Engineer: The target is a bacterial CENP-V/GFA domain-containing protein: MMTGGCLCGAVRYEVAADPVYTGHCHCRSCQRSSGAGHSTYVGVPLAALTVRGETRAYAQAGGSGLQALRHFCPACGSQLFGTAEMDPQMATLYAGSLDDPSVIRPDAAINVRSRQPWDRVEGGLPEFEGMPPGA

The starting design is a 78-residue minibinder: GVVERMARMSDAELVEAVRPYMKRGTDAVAALLREVVKSDLNNRGRQLQRIYTAMKTVQEQEGLMTPEQIDDLFQPFI

In silico complex, binder last:
């Protein structure tokens, strides 16, 4: 069971499932929201995520106009997880919010079209210019 | 409606069904995706993946949209 929370401790979460997918997203939105060159994301079933404490969400439309939410701690600003209308059964944890992020095994880098030249992630991962292909 | 009809299609039929939306452009595809999400379908996420795959098939065959345009339509964030 994975656990995590914000910097100040006001928000905590538990995940009663293994990651469904993990990776690095280099899109400009992830760069701006994280303040880093990418976010490292951990996809889990939303039904497996239990959150304690108060979060606030920032809503943003995707390319289709469908809404996505970035959930954060209003006391300290920590980004915690995302949800989206495009994939309503999933939550995407930001790996930096985990209590033990070392257990995460990223298996892809996505949106590398937008990767900054100074943002070097160690190689060997499948890379996608944008979103990964489906089946 | 069109969403329910697409959900009953085979993969090959779905390729044919998405082509006219791709010819009309990104706004038409975006509207279709919004209708799928707001529908009563039991497996909306799977149907969205089926549509994505069908659109990539059309793109590879005919180039009606760029791979980037298709990927952007499915981005949760811009």
């Amino acid at each position: 069971m994975m656990t995590g929370g914000c910097l100040c401790g006001a928000v905590r979460y538990e995940v009663a499932a293994d990651p469904v997918y993990t990776g690095h997203c280099h899109c400009r939105s992830c760069q701006r929201s994280s303040g880093a060159g990418h976010s490292t994301y951990v996809g889990v079933p939303l039904a497996a995520l239990t959150v304690r404490g108060e979060t606030r969400a920032y809503a943003q439309a995707g390319g289709s106009g469908l809404q996505a939410l970035r959930h954060f701690c209003p006391a300290c600003g920590s980004q915690l997880f995302g949800t989206a209308e495009m994939d309503p059964q999933m939550a995407t944890l930001y790996a930096g919010s985990l209590d033990d992020p070392s257990v995460i095994r990223p298996d892809a880098a996505i949106n590398v079209r937008s990767r900054q030249p100074w943002d070097r992630v160690e190689g060997g991962l499948p890379e996608f210019e944008g979103m990964p292909p489906g089946a | 409606g069109v969403v329910e009809r697409m959900a009953r299609m085979s993969d090959a039929e779905l390729v044919e069904a998405v082509r006219p939306y791709m010819k009309r452009g990104t706004d038409a595809v975006a509207a279709l995706l919004r209708e799928v999400v707001k529908s009563d379908l039991n497996n909306r996420g799977r149907q969205l993946q089926r549509i994505y795959t069908a659109m990539k098939t059309v793109q590879e065959q005919e180039g009606l949209m760029t791979p980037e345009q298709i990927d952007d339509l499915f981005q949760p964030f811009i």

Where do they meet?

Analyst: Every structure and outcome here is a computed estimate, not a measurement. The binder's third helix lies against target S64, L66 and E85, and its fourth reaches M86, P132 and P133. Its fifth helix and tail touch target residues including G62 to S64, M86, R113 and M131.

Engineer: Binder L48, in the fourth helix, rests on target M86. Is L48F a gain or a loss for binding?

Analyst: A predicted gain, so it becomes the baseline. F48 touches both target L66 and M86, and the pose shifts, bringing binder Q49 and T53 to target G134. The larger ring probably bridges the two hydrophobic side chains better.

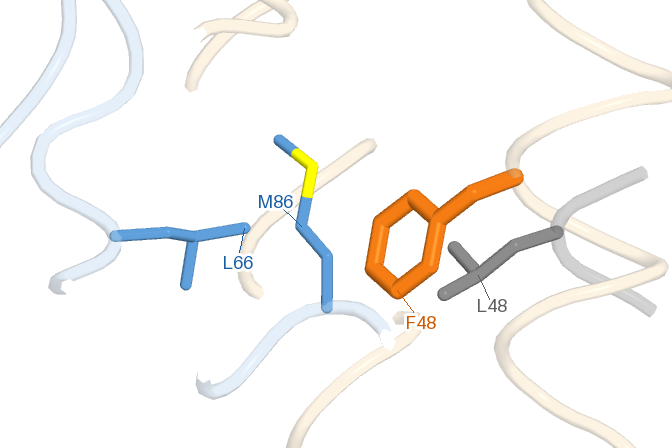
L48F beside target L66 and M86, with the old side chain gray, the new one orange and target residues blue. Here and below, any dashes link polar atoms that lie close in one sampled model; only those that persist from model to model count as bonds in the text.

Engineer: In the binder's tail, F77 now lies against target M131. Does F77Y improve on the baseline?

Analyst: No, predicted binding declines sharply, and no reliable pose emerges. The added hydroxyl may be costly to bury in nonpolar surroundings.

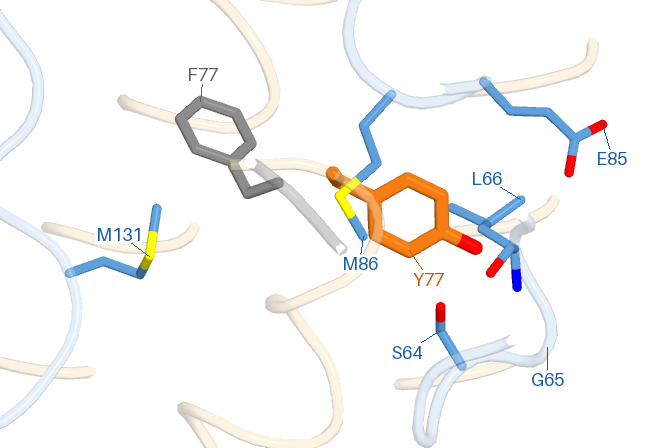
F77Y laid onto the earlier pose, with target S64, G65, L66, E85, M86 and M131.

Engineer: Binder Y52, in the fourth helix, touches target M131 and hydrogen-bonds to its backbone. What does Y52N do to affinity?

Analyst: Predicted affinity holds steady, and the baseline stays. N52 only grazes target P132 to G134, but binder K56 takes up a backbone bond to target M131, and binder I78 reaches target C30, which may compensate.

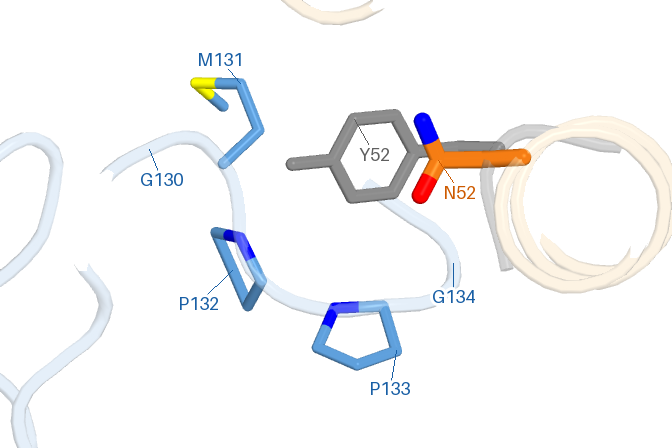
Y52N beside target G130 through G134.

Engineer: In the binder's fifth helix, E68 forms a salt bridge with target R113, and D72 shares a backbone hydrogen bond with target G63. Tail residue Q75 brushes target C27, G62, G63 and N111. How do you rate E68W/D72S/Q75V?

Analyst: Most likely very harmful: the prediction cannot place the binder with confidence. Losing the charge that pairs with R113 could contribute, but the mutations cannot be judged separately.

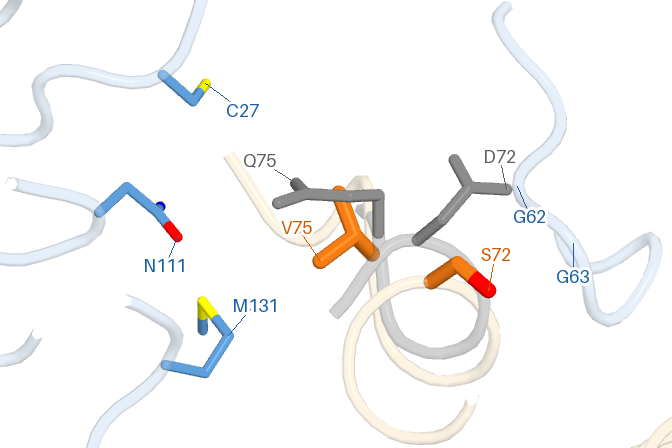
Q75V and D72S with target C27, G62, G63, N111 and M131.

Engineer: Binder G45, in the fourth helix, lightly touches target M86 and D87. Does G45D raise, lower or preserve binding?

Analyst: It lowers predicted binding. The aspartate sits near target D87, the pose shifts, and binder T53 loses its hydrogen bond to target G134. Repulsion between the negative charges is a plausible cause.

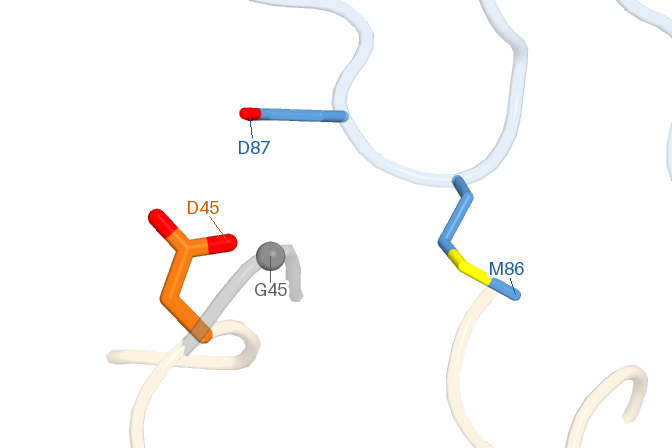
G45D beside target M86 and D87.

Engineer: Binder F48 contacts target L66 and M86, while binder Y52 and E68 engage target M131 and R113. Is F48M/Y52V/E68D a gain or a loss?

Analyst: A predicted loss. D68 keeps the salt bridge, but M48 touches only M86 and V52 has no lasting contact. Despite new contacts elsewhere, removing both rings may leave the interface less well filled, though no mutation is isolated.

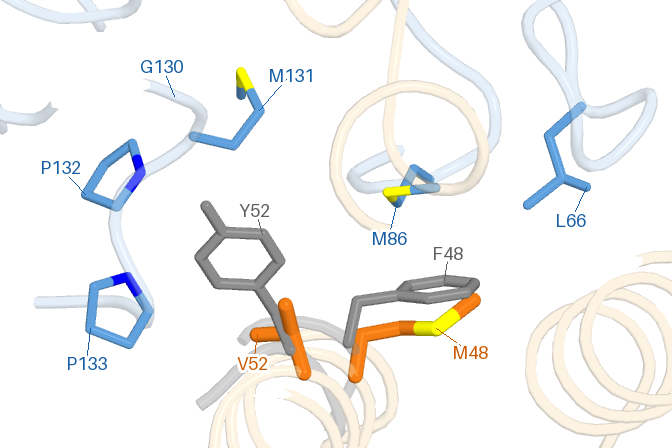
F48M and Y52V with target L66, M86 and G130 through P133.

Engineer: Binder F74, in the fifth helix, leans on target M86. Does F74V bind better than the baseline?

Analyst: No, computed binding is far weaker, with no dependable pose. Valine is probably too short to cover the methionine, and its branching suits a helix poorly.

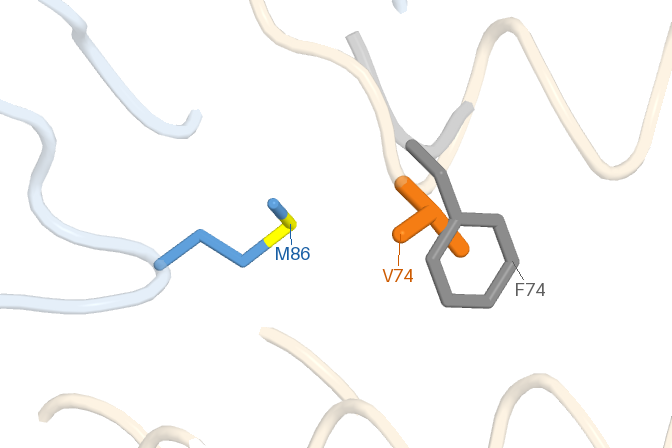
F74V beside target M86.

Engineer: Binder R34, in the third helix, hydrogen-bonds to the backbone of target S64 and touches L66. Binder R46 has no regular partner, and tail residue I78 meets target Y41. How does affinity change with R34D/R46K/I78L?

Analyst: Predicted affinity falls steeply, and the binder's placement becomes uncertain. Aspartate lacks arginine's reach and its side-chain hydrogen-bond donors, which could matter, as could the altered shape at position 78.

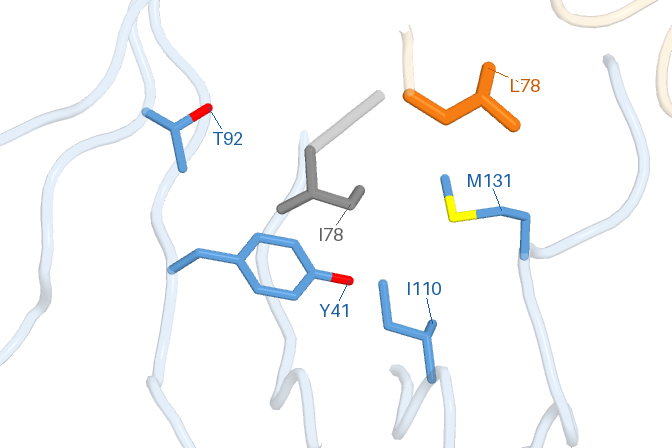
I78L laid onto the earlier pose, with target Y41, T92, I110 and M131.

Engineer: Binder V37 in the third helix, F74 in the fifth and P76 in the tail touch target L66, M86 and A68, respectively. Rate V37L/F74W/P76D.

Analyst: Very harmful in the prediction, with no trustworthy pose. Larger side chains might crowd the interface, and losing proline might loosen the tail, but neither explanation is established.

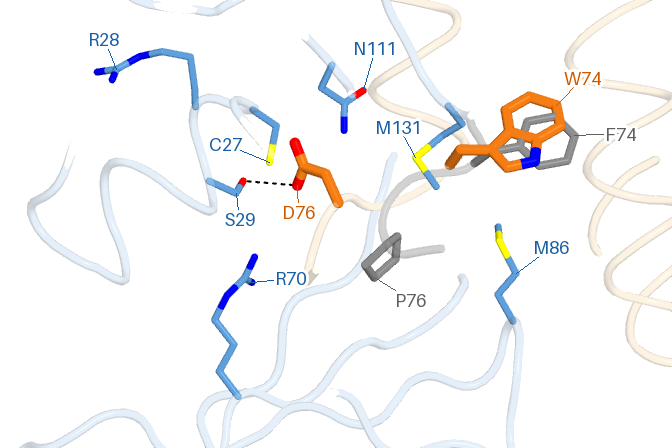
P76D and F74W with target C27, R28, S29, R70, M86, N111 and M131.

Engineer: Consider Y52I/Q75L/P76M. Binder Y52 bonds to target M131, Q75 skims the target around G62 and N111, and P76 meets target A68. Does this raise, lower or preserve binding?

Analyst: It greatly lowers expected binding, and no convincing complex forms. Removing hydrogen-bonding groups together with proline's rigidity may be responsible, in unknown proportions.

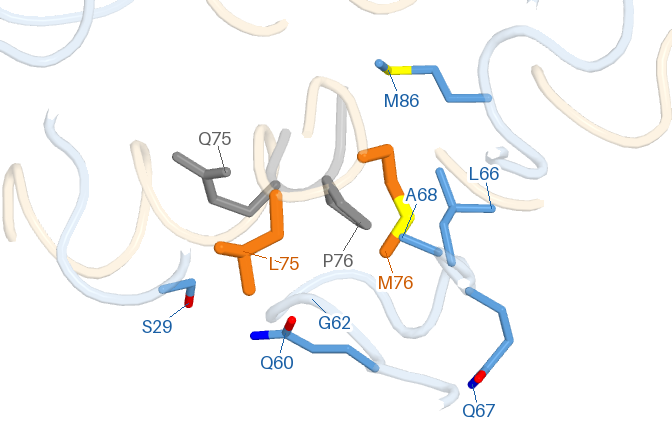
P76M and Q75L with target S29, Q60, G62, L66, Q67, A68 and M86.

Engineer: Binder R46, in the fourth helix, makes no consistent target contact. Is R46K alone a gain or a loss?

Analyst: Seemingly neither; the prediction is a wash, so R46 stays. Lysine keeps the charge and also finds no steady partner. That suggests R34D, I78L or both account for the earlier loss.

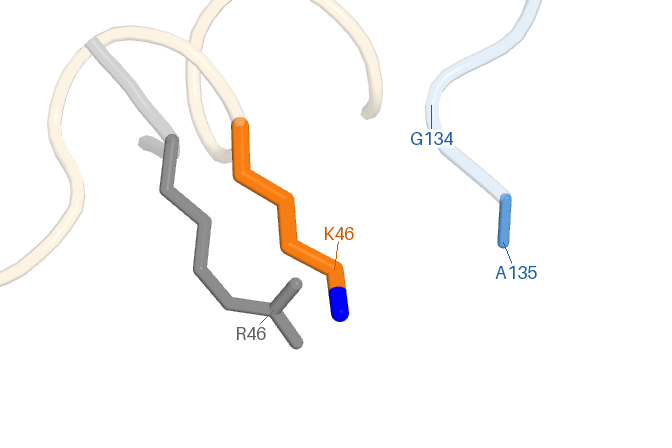
R46K with target G134 and A135.

Engineer: Binder R44, at the start of the fourth helix, grazes target M86 and P88. Does R44P improve binding?

Analyst: Yes, predicted binding improves, making R44P/L48F the baseline. P44 settles against target P88, the backbone of binder N42 bonds to target Q89, and binder I78 reaches target C30. Proline often suits a helix's first turn, and may steady this one while offering a nonpolar surface.

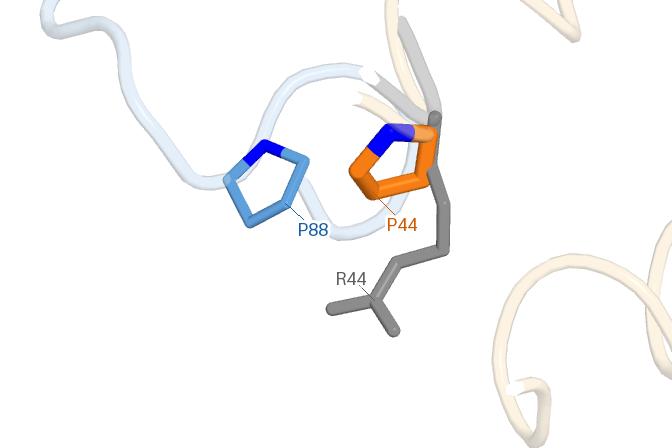
R44P beside target P88.

Engineer: Binder G45 sits lightly against target M86 to P88, T53 bonds to the backbone of target G134, and F74 now just brushes target M86 and M131. Describe the effect of G45I/T53S/F74Q.

Analyst: Predicted affinity falls a long way. I45 touches target M86 and D87, S53 keeps the bond, and Q74 touches target M86 and M131. However, binder L33, N42 and P44 lose their contacts. Bulk at 45 or polarity at 74 could be to blame.

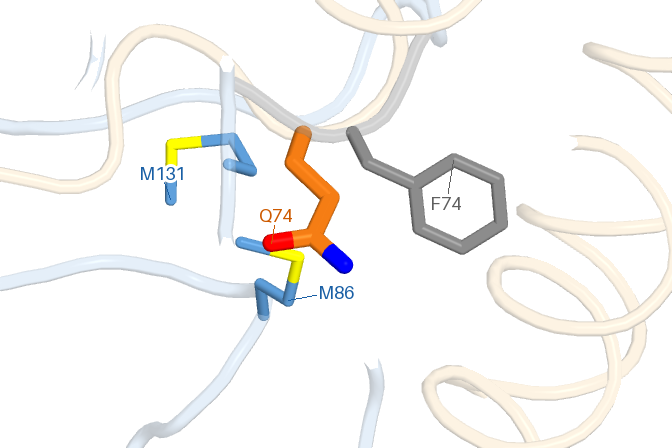
F74Q beside target M86 and M131.

Engineer: Binder I78 now nestles among target C25, C30, Y41 and T92, with its backbone bonded to target R70. How does I78V rate?

Analyst: Harmful, according to the prediction. V78 lies against target G62 instead, and binder L73 loses its backbone bond to target S64. The smaller side chain may anchor the tail less securely in this particular design.

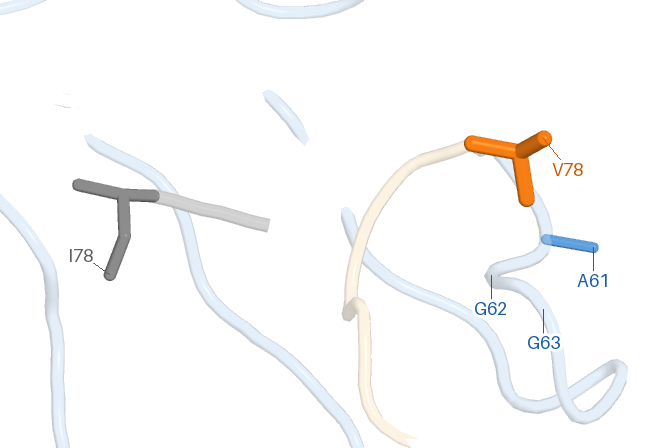
I78V with target A61, G62 and G63, the old binder laid onto the new pose.

Engineer: Binder Q49, in the fourth helix, rests against target G134. Does Q49L raise, lower or preserve binding?

Analyst: It preserves modelled binding, and the baseline is unchanged. Leucine touches the same glycine, so that contact apparently does not need glutamine's amide.

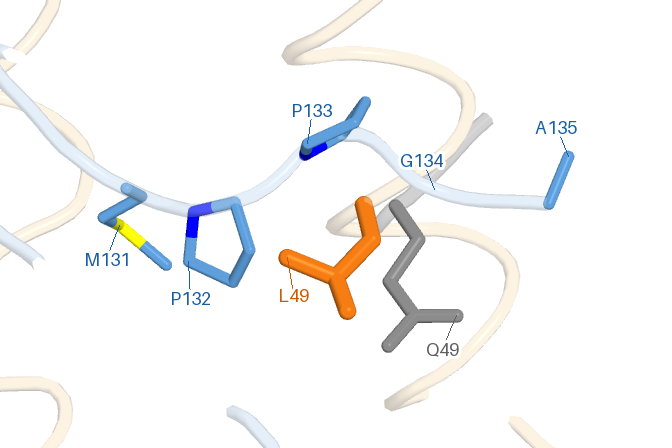
Q49L beside target M131 through A135.

Engineer: Binder V37 touches target L66, Q49 touches target G134, and I78 occupies the pocket around target Y41. Is V37A/Q49M/I78V a gain or a loss?

Analyst: A predicted gain, and all three mutations join the baseline. A37 and M49 keep the same partners. V78 stays with target C25, Y41 and T92 and retains the R70 bond, though not the C30 contact. These contacts do not explain the gain. Since I78V alone fares worse, its effect seems to depend on one or both accompanying mutations.

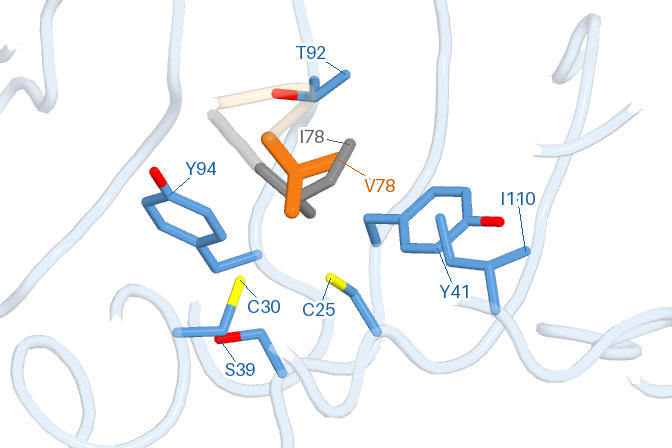
I78V with target C25, C30, S39, Y41, T92, Y94 and I110.

Engineer: Binder F48 spans target L66 and M86, E68 pairs with target R113, and P76 lies on target Q60 and A68. Does F48Y/E68W/P76W improve on the baseline?

Analyst: No, predicted binding declines severely. Y48 keeps its partners, W68 touches R113 without a salt bridge, and W76 moves to target M131. Binder Q75 loses its hydrogen bonds to target G62 and N111. The missing charge and rearranged tail may both contribute.

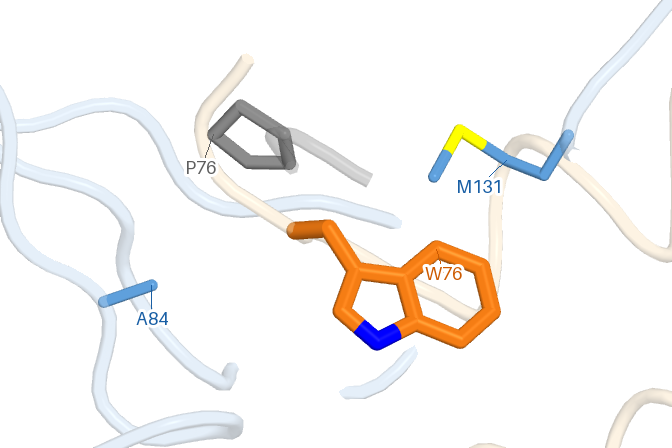
P76W with target A84 and M131, the old binder laid onto the new pose.

Engineer: Binder L33, in the third helix, contacts target S64. What happens to affinity with L33P?

Analyst: Predicted affinity falls sharply. P33 still touches S64, but binder A30, R34 and Q75 lose contacts with target S64, L66 and G62, respectively. Proline lacks the backbone hydrogen needed within a helix and probably distorts this one.

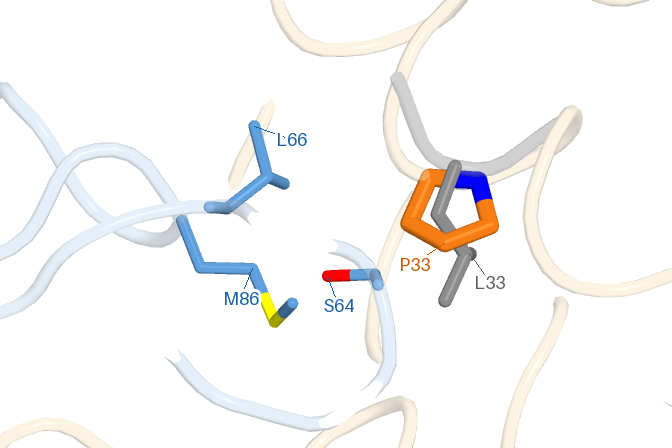
L33P with target S64, L66 and M86.

Engineer: Which design is best overall?

Analyst: The one carrying V37A/R44P/L48F/Q49M/I78V, predicted to bind far better than the start, with a confidently modelled interface: GVVERMARMSDAELVEAVRPYMKRGTDAVAALLREVAKSDLNNPGRQFMRIYTAMKTVQEQEGLMTPEQIDDLFQPFV

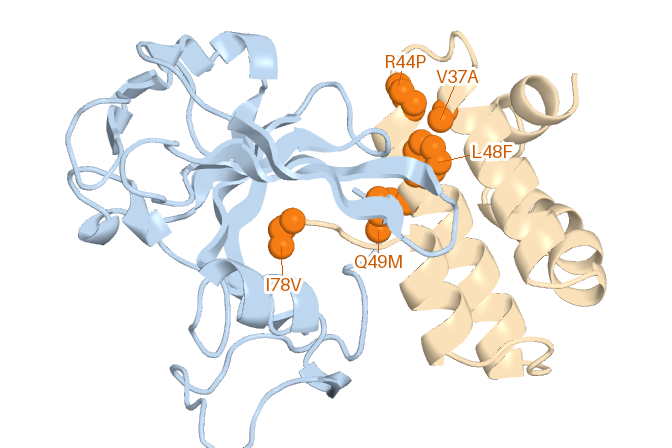
The whole final complex, with the target pale blue, the binder pale orange and side chains that differ from the start as orange spheres.

Engineer: What does this target want from a binder?

Analyst: The predictions favor hydrophobic cover for target L66, M86 and M131, supplied by phenylalanines at binder positions 48, 74 and 77. They favor proline at 44 against target P88, and a branched nonpolar residue at 78 beside target C25, Y41 and T92, where the choice of valine or isoleucine depends on the rest of the binder.

The best design also keeps an acidic residue at 68 facing target R113, arginine at 34 bonded to target S64, proline at 76, and backbone hydrogen bonds along target G62 to S64, although no single mutation isolates their value. Binder position 49 accepts glutamine or a nonpolar chain, and 52 tolerates asparagine as well as tyrosine.

The predictions argue against a negative charge at binder position 45 near target D87, valine at 74, an added hydroxyl at 77, and proline inside the helix at 33.